The target is a response regulatory domain-containing protein from Actinomycetota.

Target sequence: MSTPSSPGLRVLVFSHRAQVRESILTAVGRRPAPDLGRVTYVEASTVAEVIGEMDSGEIDLAILDGEAQPTGGMGLCRQLKLEITACPPIVVAVRRKDDRWLATWSQADGVLVHPLDPLAAAETVADVARSARVPTVRG

Starting binder sequence: SMEEKSEKLKEIAKKMKKNKNNPEKLKKYREEFLKVANELINEAREEHEKAEEAKEEGEIDEEEFEAIKEMIKEEMEIYFMDDYKHLLEIEANQ

Predicted starting complex, target first:
């Protein structure tokens, strides 16, 4: 039994709307920083899919649409942080700058603000990924 | 109220931790947590948007609008969460 290769950073992107997921993938890109390697995106459109992927132990960072329906990414972020031991870092995307304060409630590790600026989005994801990295060779 | 939902989320979180080894109960409390969390977020967003509209229509000024935003944050208990300082640092870098 073999699985597809999963080179580099695996990033979960959650929204019920494919257009939102595509905008996030496009803005963050396949190499948000030279030092992070390639990003492999895993898309999810339901809470059940997010839970399954986050439980797999294979996700390095999650980006959750704060405006997702029927369950938004902010509530989901708070629940994941509560339920998953050593939860991967989570970035929440909000509709506009004035909604960033809601991300504080969610305990997100970073925030993206629509409309997504590719440079800011890539930098935010890279910064969050670096902050989660534990500088130890034992893992 | 937002305060009541915040207290309910704390209660549900305790039940989730207590039942982490019971998959069926954990799933039930997770669903309840997400439902109440969604309601809290929607209520907070609605109150925020209502205050914005009032400001744009001249019914309140900028100082009153900021005070309403702070009241919403207090009702959601944002200032008492362990990760608040961390999130502020992330916002400052954006």
């Amino acid at each position: 039994m073999s699985t597809p290769s999963s080179p580099g950073l695996r990033v979960l992107v959650f929204s019920h709307r494919a257009q939102v997921r595509e905008s996030i993938l496009t803005a963050v890109g396949r190499r948000p920083a030279p030092d992070l390697g390639r990003v492999t995106y895993v898309e999810a459109s339901t809470v059940a899919e997010v839970i399954g992927e986050m439980d797999s132990g294979e996700i390095d960072l999650a980006i959750l649409d704060g405006e997702a329906q029927p369950t938004g990414g902010m509530g989901l972020c708070r629940q994941l942080k509560l339920e998953i031991t050593a939860c991967p870092p989570i970035v929440v995307a909000v509709r506009r700058k004035d909604d960033r304060w809601l991300a504080t409630w969610s305990q997100a590790d970073g925030v993206l603000v629509h409309p997504l600026d590719p440079l800011a989005a890539a930098e935010t994801v890279a910064d969050v990924a670096r902050s989660a990295r534990v500088p130890t060779v034992r893992g | 109220s937002m305060e009541e939902k915040s207290e309910k989320l704390k209660e549900i979180a305790k039940k989730m931790k207590k039942n982490k080894n019971n998959p069926e109960k954990l799933k039930k409390y997770r669903e309840e947590f997400l439902k109440v969390a969604n309601e809290l977020i929607n209520e907070a967003r609605e109150e925020h948007e209502k205050a914005e509209e009032a400001k744009e229509e001249g019914e309140i000024d900028e100082e009153e609008f900021e005070a309403i935003k702070e009241m919403i944050k207090e009702e959601m208990e944002i200032y008492f969460m362990d990760d608040y300082k961390h999130l502020l640092e992330i916002e400052a870098n954006q």

All structures and binding outcomes described here were predicted by computation, and none was measured.

The first candidate, A13→F/Q94→E, was strongly disfavored by the calculation relative to the starting binder, which remained the current lead. Position 13, in the binder's first helix, lay against target L82 as either alanine or phenylalanine, while position 94 had no lasting target contact. The ring may have been too bulky, but the contacts did not explain the decline.

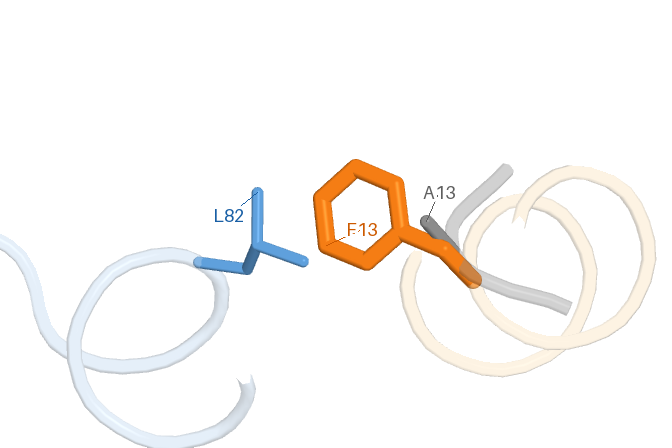
Binder substitution A13→F beside target L82, with the old side chain in gray, the new one in orange and target residues in blue. Here and below, any dashes link polar atoms that lie close in one sampled model; a bond that most other predictions lack is treated as absent in the text.

With E52→F/E91→D, predicted binding was weaker. Binder E52, in helix 2, had formed a salt bridge with target R96 while sitting near the like-charged D98. Phenylalanine only grazed D98, and binder E49 picked up R96. Position 91 stayed off the interface, so this charged target loop probably suited an acid at 52 better than a ring.

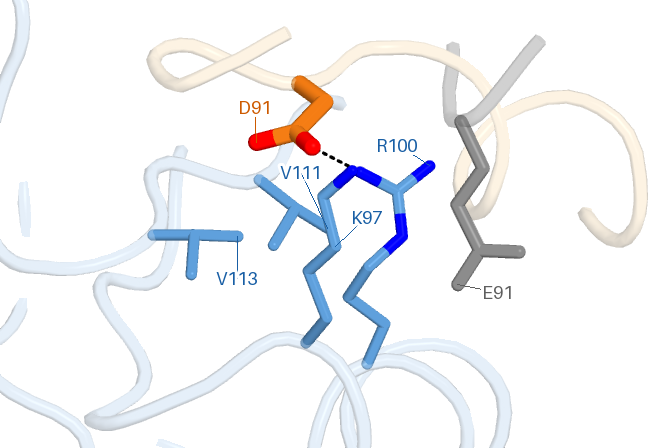
Binder substitution E91→D near target K97, R100, V111 and V113, with the old binder superimposed on the new pose.

L34→I/H86→I was far inferior by the score. Isoleucine at 34, in helix 2, met the same target residues as leucine (T71, L76 and Q79), and position 86 made no steady contact either way. Binder R30 and N38 gained interactions, while binder M76 lost target L102. A β-branched side chain might have fitted this part of the helix poorly, though the contacts offered no clear cause.

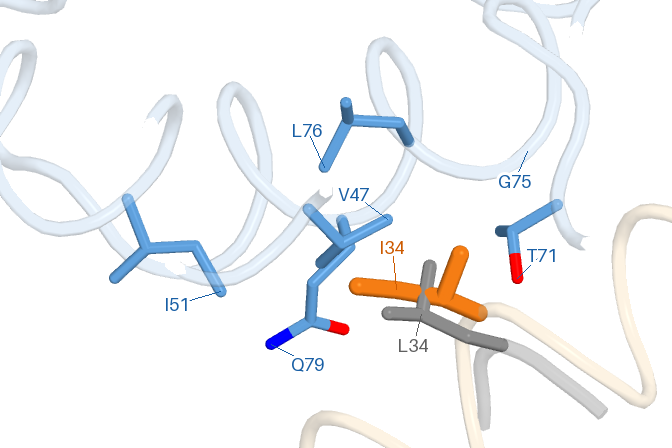
Binder substitution L34→I among target V47, I51, T71, G75, L76 and Q79.

The predicted effect of L40→G/K73→E was negative. Glycine gave up the contact that binder L40 had made with target W105, whereas glutamate at 73, in helix 3, still leaned on target W101. The binder shifted, bringing its N38 and R45 into new contacts but separating its F33 from target Q79 and L82. Lost packing and a flexible glycine within helix 2 were plausible causes.

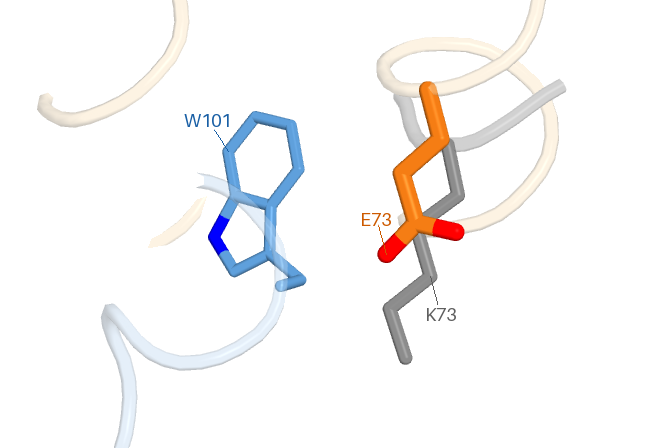
Binder substitution K73→E beside target W101.

F33→E/K73→Y was computed to be highly unfavorable. Binder F33 had rested against target R78, Q79 and L82, but glutamate only brushed the first two. Tyrosine at 73 kept the contact with target W101. The likelier liability was therefore the exchange of a broad nonpolar ring for a charge, even with an arginine nearby.

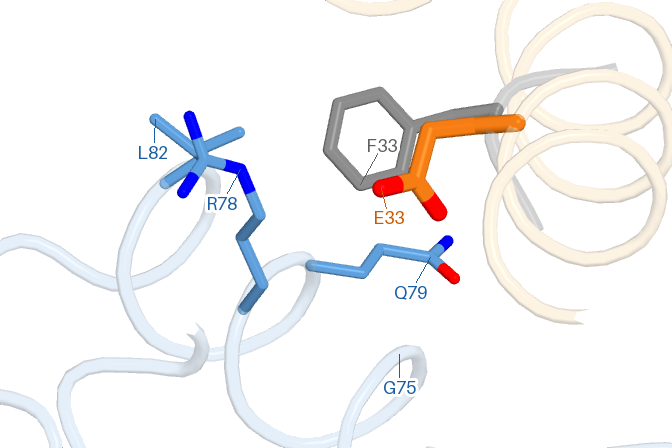
Binder substitution F33→E near target G75, R78, Q79 and L82.

For L34→D/E91→G, predicted binding was much weaker. Aspartate at 34 retained only target T71, losing L76 and Q79, and position 91 again stayed clear of the target. The pose moved, creating polar interactions elsewhere but pulling binder R30 off target I51 and binder F33 off target Q79 and L82. A carboxylate was probably costly to bury against this uncharged patch.

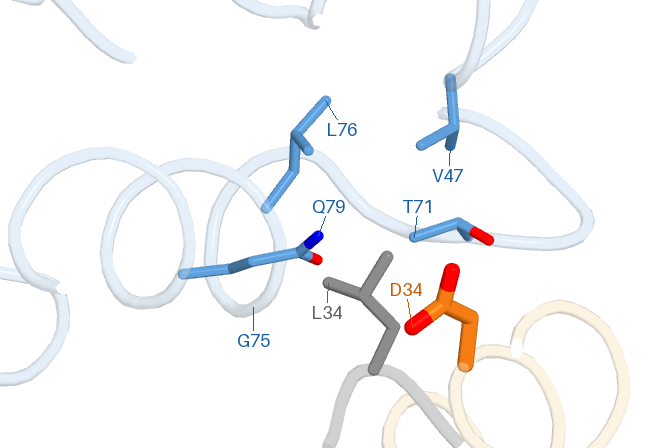
Binder substitution L34→D near target V47, T71, G75, L76 and Q79.

The calculation favored I41→V/K69→H, which became the current lead. Valine at 41, in helix 2, kept target M74 and W105 and added L102. Histidine at 69, in helix 3, reached target W101, which the lysine had not steadily touched, and binder A44 also settled against that ring. A smaller residue at 41 may have allowed a closer fit while histidine covered more of the tryptophan, but their contributions could not be separated.

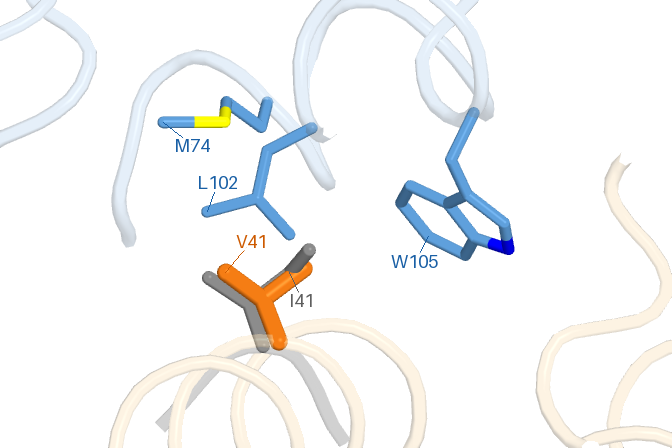
Binder substitution I41→V among target M74, L102 and W105.

Against this new lead, R30→I/R45→Q proved far inferior by the score. In the lead, binder R30 had paired with target E83 and lain along I51 and Q79, while binder R45 had paired with target E67 and D99 and touched L102. The candidate could not be placed reliably, so its contacts were unknown. Removing both helix 2 arginines presumably left those target acids without partners.

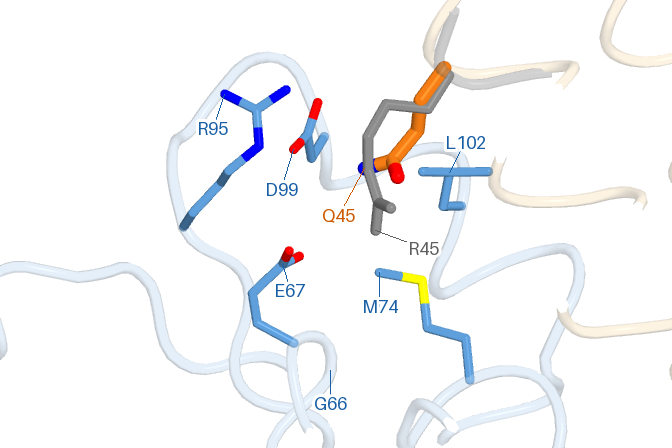
Binder substitution R45→Q near target G66, E67, M74, R95, D99 and L102, with the candidate superimposed on the earlier design's pose.

H48→Y/E49→D left predicted binding essentially unchanged and was not carried forward. Tyrosine at 48 kept target W101 and added D98, and aspartate at 49 formed salt bridges with target R96 as well as R95. Binder Y84 gained target L82, while binder A44 lost W101. Keeping a ring and an acid at these helix 2 positions apparently preserved what mattered.

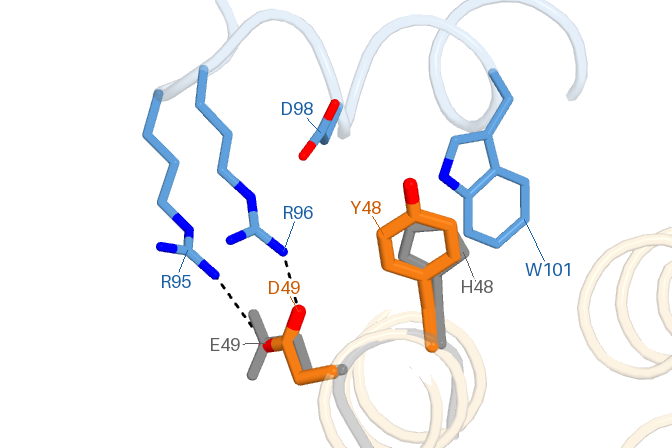
Binder substitutions H48→Y/E49→D beside target R95, R96, D98 and W101.

The calculation heavily disfavored L26→M/M76→Q. Binder L26 had only skimmed target E83, but binder M76, in helix 3, had nestled against target W101, L102 and W105. No dependable pose emerged for the candidate. Putting a polar amide into that hydrophobic cluster seemed the more probable cause, although the two substitutions were not tested separately.

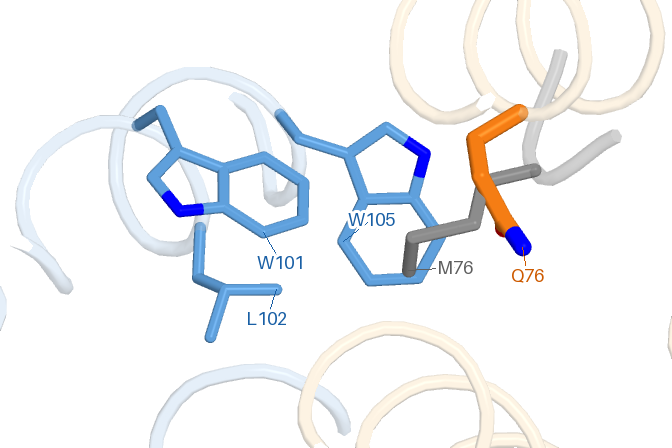
Binder substitution M76→Q near target W101, L102 and W105.

L34→A/H48→Y was superior by the score and became the current lead, retaining V41 and H69. Alanine gave up leucine's packing on target T71, L76 and Q79, and a backbone hydrogen bond linked position 34 to Q79 instead. Tyrosine at 48 stayed on target W101. The binder repositioned: its K27 reached target A48 and I51, while its first helix lost contacts with target L82 and W105.

Because Y48 had appeared earlier in a neutral pair, alanine was the likelier driver, though it was never tested alone. A small, uncharged side chain may have let helix 2 settle in a way that leucine, isoleucine and aspartate did not.

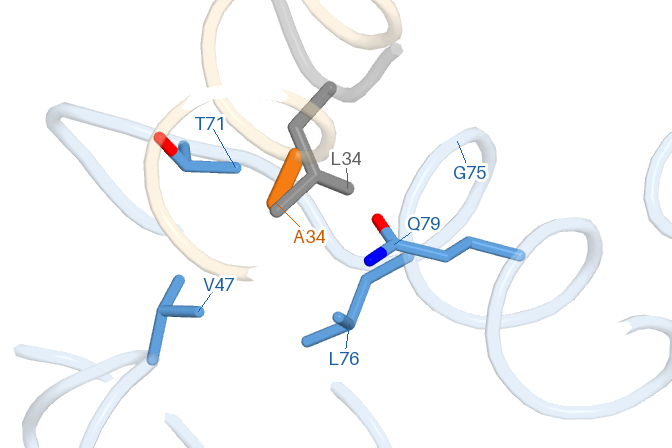
Binder substitution L34→A near target V47, T71, G75, L76 and Q79.

Relative to that lead, A44→V/M76→R had a negative predicted effect. Valine at 44 touched target W105, where alanine had only grazed W101. Arginine at 76 kept W105 but lost the methionine's contacts with target W101 and L102. Binder V41 traded target W105 for L102, and binder K27 lost part of its hold. Together with the glutamine result, this suggested that position 76 needed a nonpolar side chain.

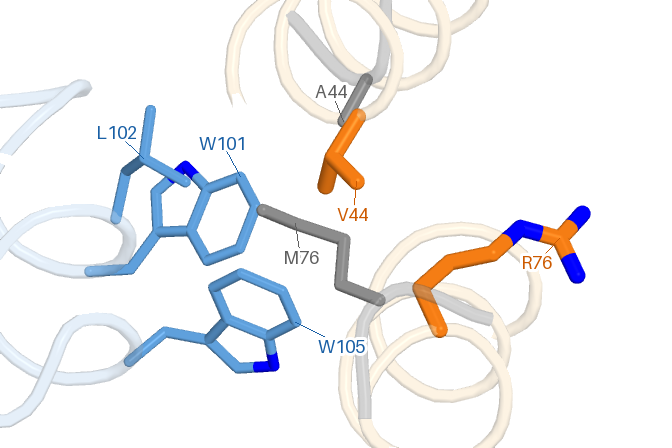
Binder substitutions M76→R/A44→V among target W101, L102 and W105.

Predicted binding was weaker for V41→I/L88→S. The restored isoleucine touched target M74 in addition to W105, and serine at 88, in helix 4, remained against target L82. The result agreed with a preference for valine at 41, but serine also offered L82 less nonpolar surface than leucine had, so either substitution could have been responsible.

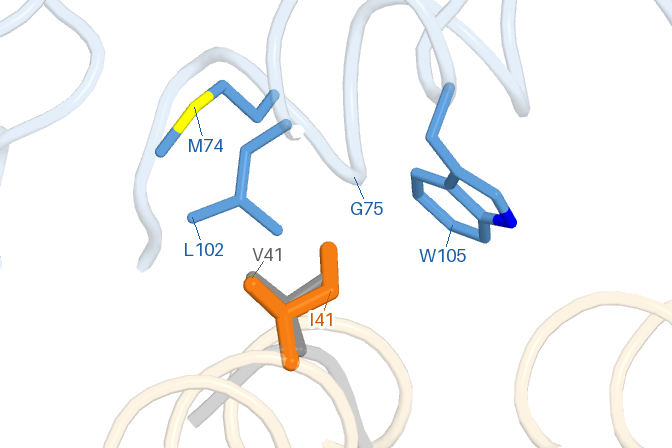
Binder substitution V41→I among target M74, G75, L102 and W105.

R30→L/K85→N was computed to be very unfavorable. In the current lead, binder R30 formed salt bridges with target D55 and E83 and lay against I51. Leucine kept the packing on E83 and a backbone hydrogen bond with target Q79, but lost the charge pairing and I51, and binder K27 also loosened. Binder K85 had scarcely reached target L82, and asparagine made no steady contact. As with isoleucine at 30, the missing positive charge was the likely problem.

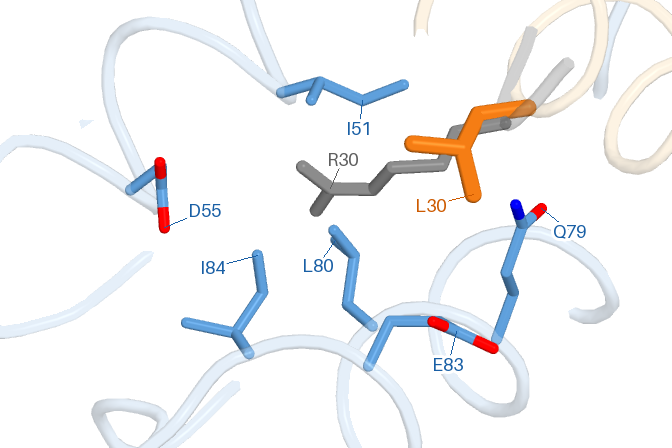
Binder substitution R30→L near target I51, D55, Q79, L80, E83 and I84.

The predicted effect of N38→S/A92→P was negligible, and the lead stood. Serine at 38, in helix 2, kept asparagine's contact with target T71 and its hydrogen bond to the G72 backbone, losing the one to P70. Position 92, in the binder's tail, stayed away from the target. A shorter polar side chain seemed sufficient for this target loop.

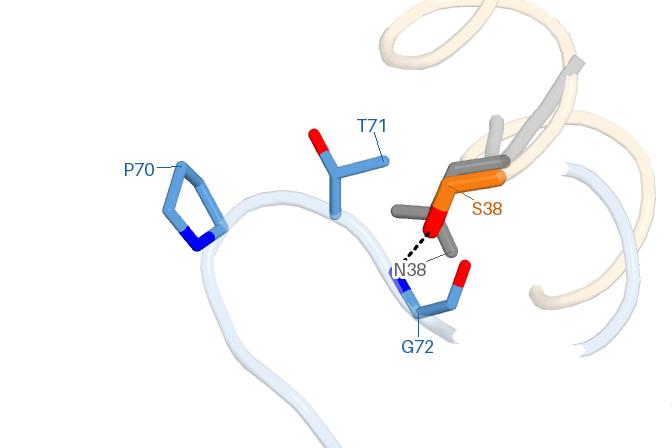
Binder substitution N38→S beside target P70, T71 and G72.

E77→D/A92→P was roughly level with the lead by the score and was not adopted. Aspartate at 77, in helix 3, preserved the salt bridge to target R78 and added a hydrogen bond to W105. Proline only skirted the target around D55 and I84, and binder K27 lost target I51. The acidic charge at 77 appeared to matter more than side-chain length.

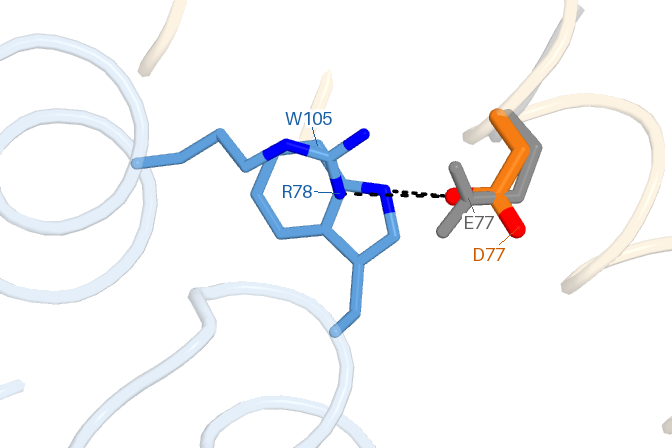
Binder substitution E77→D beside target R78 and W105.

For K35→H/L87→H, the calculation showed no real preference, leaving the lead in place. Binder K35 had lightly touched target T71, and histidine did the same while also brushing P70. Position 87, in helix 4, had no steady target contact with either residue, and binder K27 again lost target I51. Both substitutions were peripheral, which probably explained the tolerance.

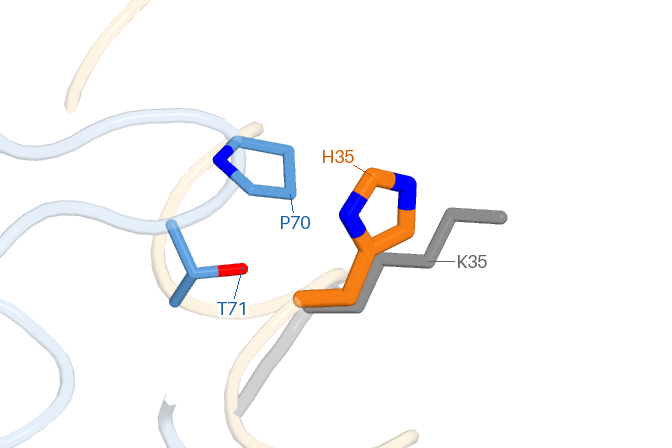
Binder substitution K35→H near target P70 and T71.

The best design overall carried L34→A/I41→V/H48→Y/K69→H. It was far superior to the starting binder by the score, and its interface was predicted with confidence.

Final binder sequence: SMEEKSEKLKEIAKKMKKNKNNPEKLKKYREEFAKVANELVNEAREEYEKAEEAKEEGEIDEEEFEAIHEMIKEEMEIYFMDDYKHLLEIEANQ

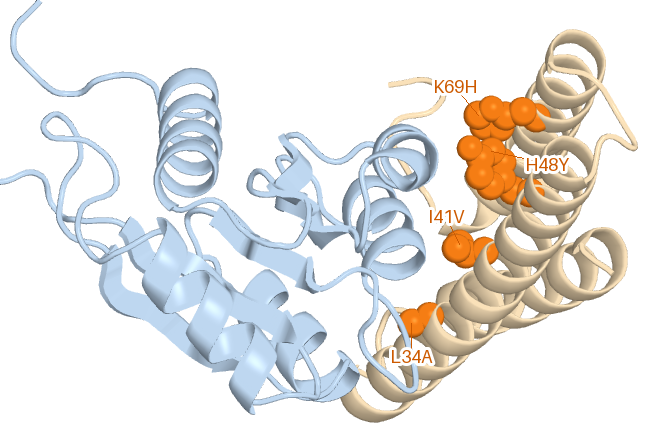
The final complex, with the target in pale blue, the binder in pale orange and side chains that differ from the start as orange spheres.

The predictions favored a binder that covered the target's W101, L102 and W105 with nonpolar and ring-bearing side chains. Binder M76 was central, supported by V41 on W105 and by Y48, H69, I72 and K73 on W101. Along the neighboring target helix, binder F33 lay on Q79, while binder F80, M81 and L88 covered L82. A small, uncharged alanine was preferred at binder position 34, with A37 close by against target G75.

Around this core, the calculation favored complementary charges: binder R30 for target D55 and E83, binder R45 for target E67, and acids at binder positions 49, 52 and 77 for target R95, R96 and R78, respectively. Aspartate was tolerated at 49 and 77, and either asparagine or serine at 38 could reach the backbone of the target loop at G72.

Disfavored candidates carried polar or charged residues at binder position 76, acids at 33 or 34, isoleucine at 34, glycine at 40, or nonpolar replacements for R30 or E52. Phenylalanine at 13 and serine at 88 were also suspect. Since every substitution was tested with a partner, these preferences remained inferences, and additional contacts alone were no guarantee of stronger predicted binding.